# Fitting a minibinder to a bacterial glycosyltransferase

The starting design is a 64-residue minibinder, and the modelling cannot place it with any confidence on its target, a bacterial group 2 family glycosyltransferase. Nothing here is measured: every structure and every effect on binding is a prediction.

The target sequence, possibly a single domain of the protein: MTISIIIPCFNEEESLPLFYAEMEKIKSQINDHFEYIFVNDGSKDRTLSILRELSQKNNSVRYLSFSRNFGKEAALYAGLKYATGDLVTVMDADLQDPPALLIQMKNMLDENAELDCVGTRRITREGEPLIRSFLRRCFIN

The starting binder: MIDYPFEVLFLDQHGRILATRPVRPDRPDPETRGATRVILMMPRAKRDGVSVEDIHALFMRLMQ

Here is the predicted structure of the unmutated complex.
């Protein structure tokens, strides 16, 4: 299967190479192909030039570039329209959420055939139960 | 129009699952705000007639 990974990017010149290197390590631990869809959201730094370089060296890397910053919501929408994978996810390039979470989420889907989606939330306050997931496919009547 | 049950994974800072909770996306729960990652089975959702707009709205509800 192919996992489409939508990565909104705004001024991520420092984090992008680190994010990509970590994802390539994770890719070796998942029995699926990756389709990277980076969305350059009007960055002012070297973000776009880094994305061009990555795309030239790896045909699994694709990108979209906005002429100005439109925000994460717009970047996600564009990435969703561009995605072709069997699974789709959104990841921030800033490495605050470990990319290895993708392994656990994928295992959850593989081990639970009834699940259509897995969501995660980083707990930022001790004891906070603010978390959401979903389980079950969409049905169209 | 589209009614999926959701399973939210509550993770600690190390990625360990602390809890899970089923939710319905068409009736958002205030506790579902702030999900940082969502994996969806894309072709199956497309075959069931789920539009990109519905998927986008779903992600935004989970991540707001």

Each variant mutates the template, meaning the best binder so far, and is compared with it.

## 1. E7S

The E7S variant's affinity is estimated to be far higher than the starting design's. The binder now settles into a definite pose, with S7 in its first strand making backbone hydrogen bonds to target D116 and C117. A glutamate here would plausibly be repelled by D116, while small, neutral serine lets the backbones meet. This variant becomes the template.

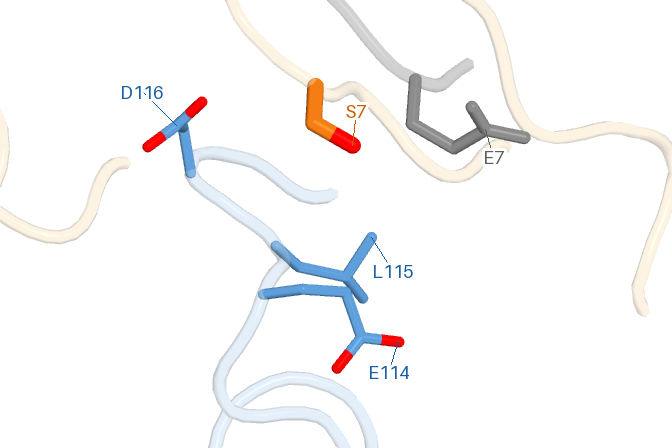
E7S near target E114, L115 and D116, with the old binder overlaid on the new pose, the old side chain gray, the new one orange and target residues blue. Each close-up shows one of several predicted models, with close polar atoms joined by dashes; the description keeps to bonds found in a majority of the models.

## 2. L40E

In this binder, L40E is predicted to reduce binding sharply. L40, in the third strand, pairs its backbone with target V88 and rests against V88 and D116. With glutamate, no reliable pose remains, probably because a negative charge suits neither the greasy valine nor the acidic aspartate. L40 stays.

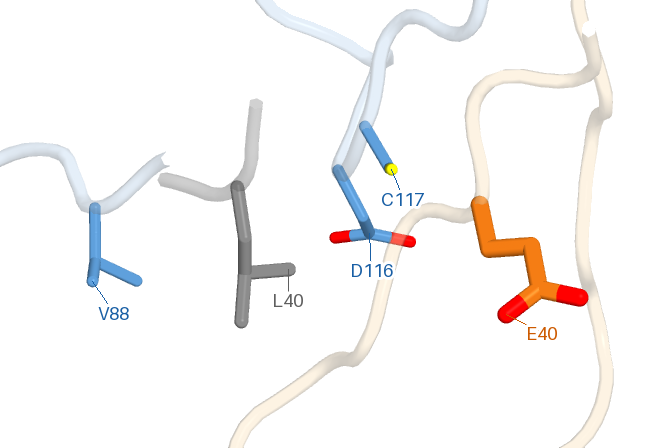
L40E overlaid on the earlier pose, beside target V88, D116 and C117.

## 3. V8Q

Once V8Q is made, the binder is expected to grip more loosely than the template. Both versions of this first-strand residue touch target C117, and binder F59 even gains contact with target L80, so the contacts do not explain the loss. Valine's preference for strands may matter, and V8 is kept.

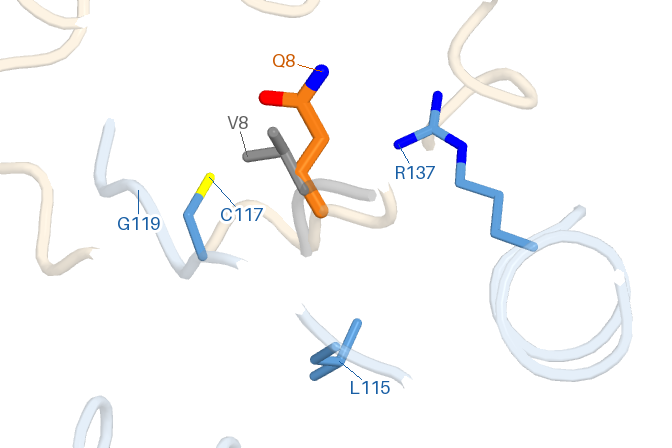
V8Q with target L115, C117, G119 and R137.

## 4. L40I

The L40I variant's estimated affinity is close to the template's. Isoleucine keeps the backbone bond to target V88 but leans on C117 instead of V88 and D116. Set beside L40E, this suggests that hydrophobic character matters more here than exact shape. The template is unchanged.

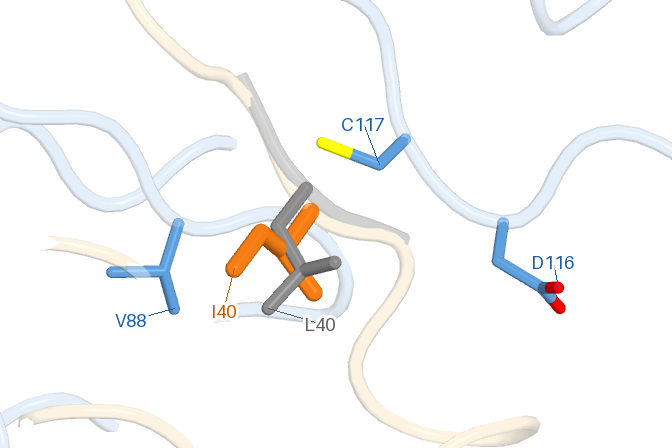
L40I beside target V88, D116 and C117.

## 5. L9F

L9F weakens predicted binding. Like leucine, the first-strand phenylalanine lies against target M108 and L115 and pairs its backbone with C117 and G119. The ring also reaches target V118, while binder R44 loses a hydrogen bond to the backbone of target A113. The extra bulk may disturb the fit, and L9 stays.

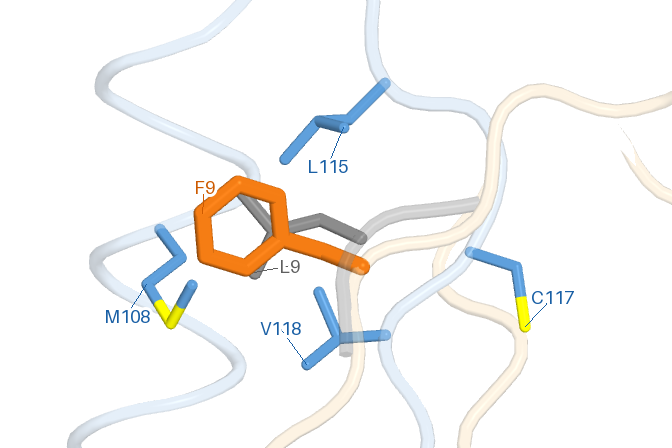
L9F among target M108, L115, C117 and V118.

## 6. T20R

With T20R, the binder is expected to hold the target more tightly. Threonine, in the second strand, only grazes target L115. The longer arginine lies along target E114 and L115 and forms a salt bridge with E114, so reach and complementary charge are the likely benefits. T20R joins E7S in the template.

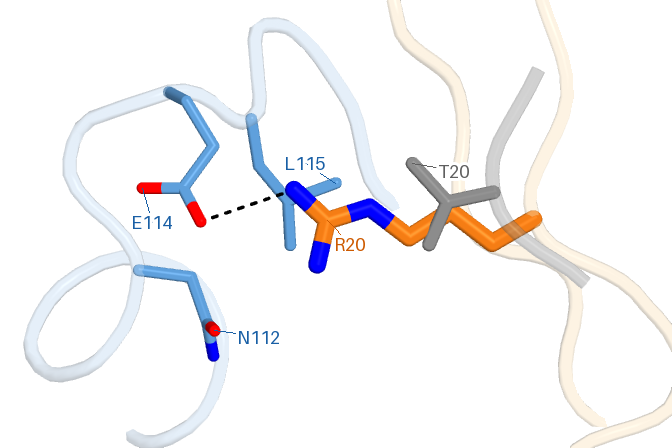
T20R with target N112, E114 and L115.

## 7. M42F

The M42F variant's affinity is estimated to be lower than the template's. M42, in a loop, makes a backbone hydrogen bond with target V88. Phenylalanine loses it and merely brushes target D86 and L87, while binder P43 comes away from L87. A rigid ring may fit this loop less well than flexible methionine, which is retained.

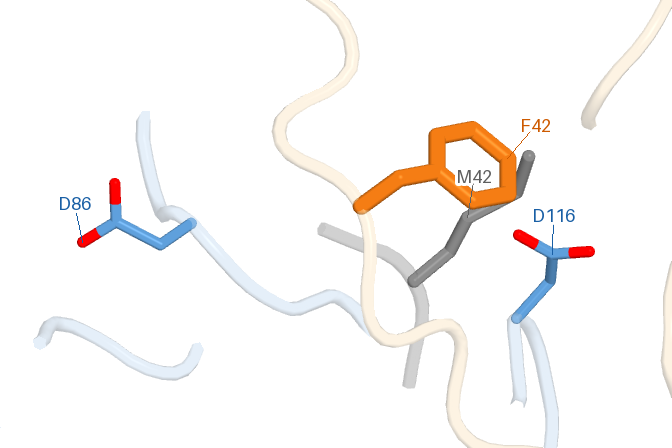
M42F near target D86 and D116, with the old binder overlaid on the new pose.

## 8. M41R

In this binder, M41R is predicted to boost binding. The third-strand methionine sits against target L102, M105, K106 and L109 and pairs its backbone with V118. With arginine the pose shifts: R41 touches target L87, L109 and D116, pairs its backbone with D116, and hydrogen-bonds to the backbones of L109, N112 and L115.

Arginine is well suited to gathering backbone carbonyls in this way. Binder T36 also gains hydrogen bonds to target T120, so the benefit may come partly from reseating the strand. M41R is carried forward.

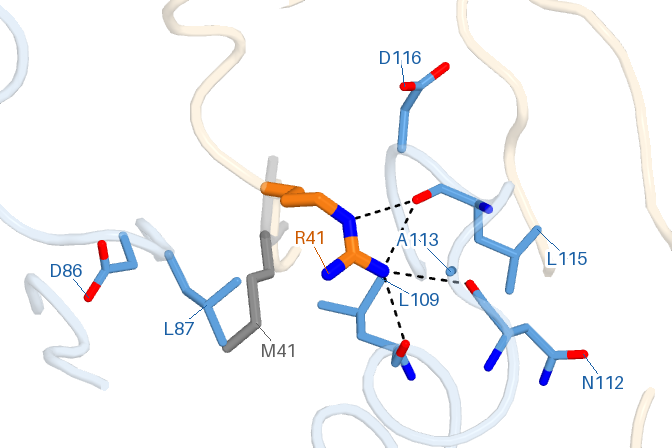
M41R with target L87, L109, N112, L115 and D116, the old binder overlaid on the new pose.

## 9. G15A

Once G15A is made, the modelled grip is about as tight as before. This loop position trades a backbone hydrogen bond to target Q104 for packing against the same residue, apparently an even exchange. The template keeps glycine.

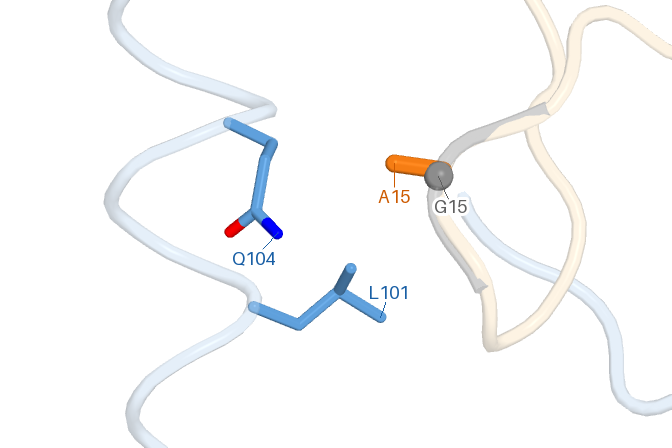
G15A beside target L101 and Q104.

## 10. R47K

The R47K variant's affinity is estimated to be near the template's. R47, in a loop, forms a salt bridge with target D116, whereas lysine finds no lasting contact. A new salt bridge between binder R44 and target D86 may compensate, or the original may contribute little. R47 stays.

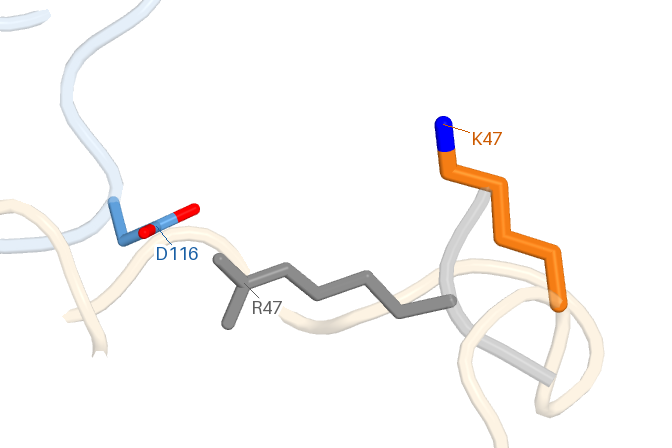
R47K with target D116.

## 11. Q13E

Q13E leaves predicted binding essentially unaltered. The loop glutamine hydrogen-bonds to the backbones of target R121 and I123 and rests on R122. Glutamate only skims these residues and target L101, and binder R47 loses its salt bridge. The contacts do not explain why this costs so little. The mutation is not kept.

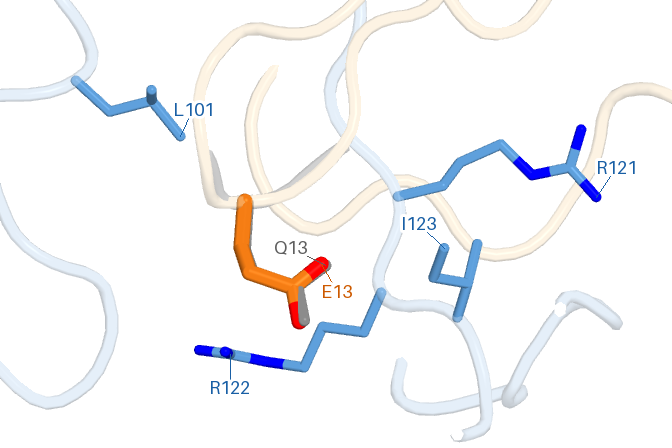
Q13E near target L101, R121, R122 and I123.

## 12. I39L

With I39L, the binder is expected to hold on about as firmly as the template. I39, in the third strand, nestles among target L87, T89, L102, M105 and L109, much the same patch that binder M41 once covered. Leucine swaps target T89 for K106 and keeps the backbone pairing with V118. Either aliphatic side chain seems to serve, and I39 remains.

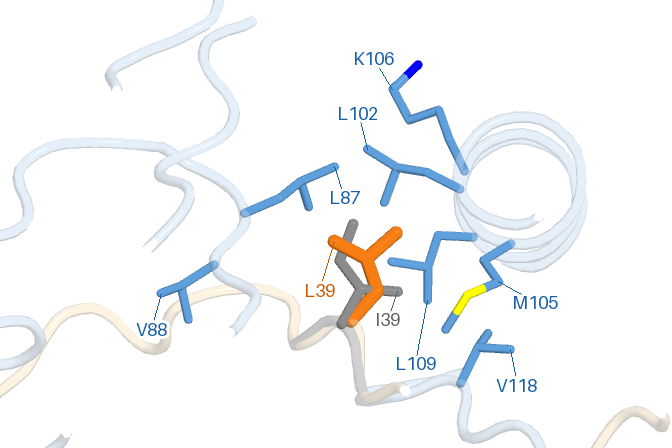
I39L among target L87, L102, M105, K106, L109 and V118.

## 13. A35V

The A35V variant's computed affinity is similar to the template's. The loop alanine makes only glancing contact with target T120, R121 and F134. Valine settles against target G119, but binder T36 and R37 lose hydrogen bonds to target T120, perhaps cancelling any gain. Alanine stays.

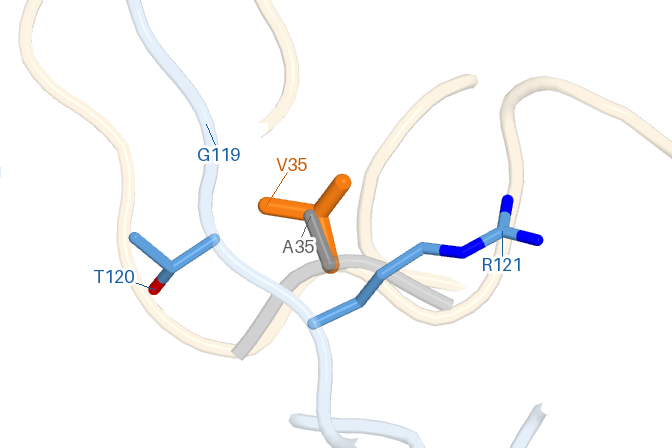
A35V beside target G119, T120 and R121.

## 14. R44E

In this binder, R44E is predicted to make little difference to binding. Neither side chain at this loop position keeps in contact with the target, which probably explains why reversing the charge is tolerated. Binder R47 again loses its bridge to target D116. The template is unchanged.

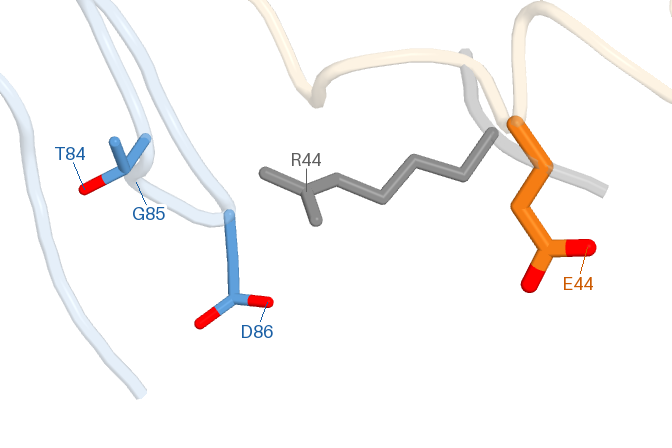
R44E near target T84, G85 and D86.

## 15. R47Q

Once R47Q is made, the expected grip is much the same. Glutamine gives up the salt bridge to target D116, and this time no replacement appears. Together with R47K, this suggests the bridge is dispensable. The mutation is not carried forward.

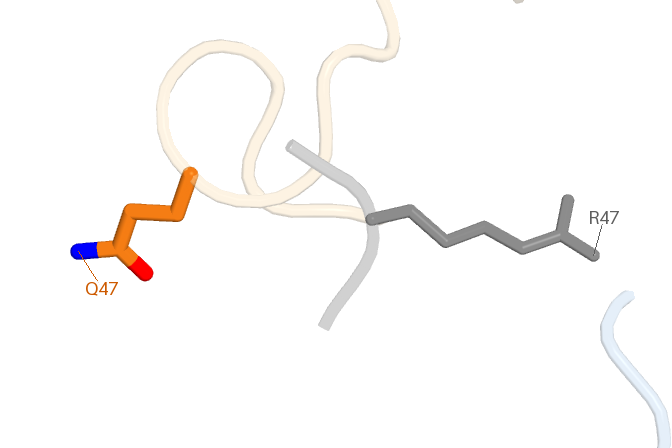
R47Q with the old binder overlaid on the new pose and no target residue close enough to draw.

## 16. L11Y

The L11Y variant's affinity is estimated to be close to the template's. Tyrosine keeps this first-strand leucine's contacts with target M105, M108 and V118 and its backbone pairing with G119 and R121, and adds hydrogen bonds to target Q104 and T120. Binder V8 and L9 lose contact with target C117 and M108 respectively, which may offset the gains. L11 stays.

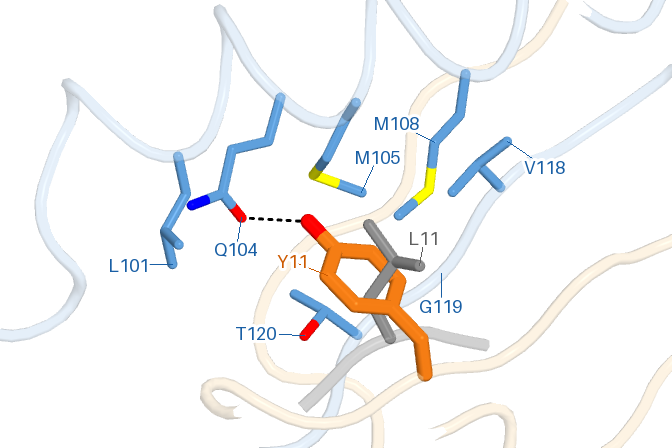
L11Y with target Q104, M105, M108, V118, G119 and T120.

## What this target wants

The best design carries E7S, T20R and M41R. It has a confidently modelled interface and is predicted to bind far better than the start.

Its sequence: MIDYPFSVLFLDQHGRILARRPVRPDRPDPETRGATRVILRMPRAKRDGVSVEDIHALFMRLMQ

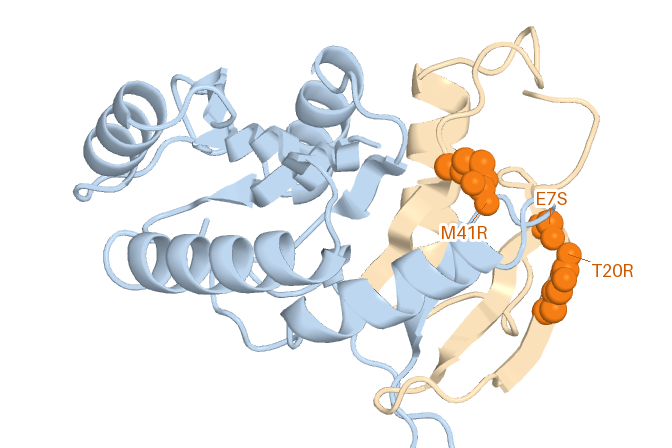
The final complex, with the target pale blue, the binder pale orange and the side chains changed from the start as orange spheres.

The predictions favor a binder whose first and third strands pair backbone to backbone with target D116 to R121, with further pairing at target V88. Those strands do well with aliphatic side chains: valine at 8, leucine at 9, and leucine or isoleucine at 39 and 40. Position 11 accepts leucine or tyrosine. A binder helix, untested by mutation, adds V52, H56 and F59 against the target surface around L76, Y77 and L80.

Near the target's acidic E114 to D116 loop, the predictions favor a small, neutral serine at binder position 7, an arginine at 20 to meet the glutamate, and another at 41 to bond with the target backbone. Above all, they argue against negative charge at 7 or 40, and also against glutamine at 8 and phenylalanine at 9 or 42. Binder loop positions 13, 15, 35, 44 and 47 tolerate the substitutions tried, with no predicted gain.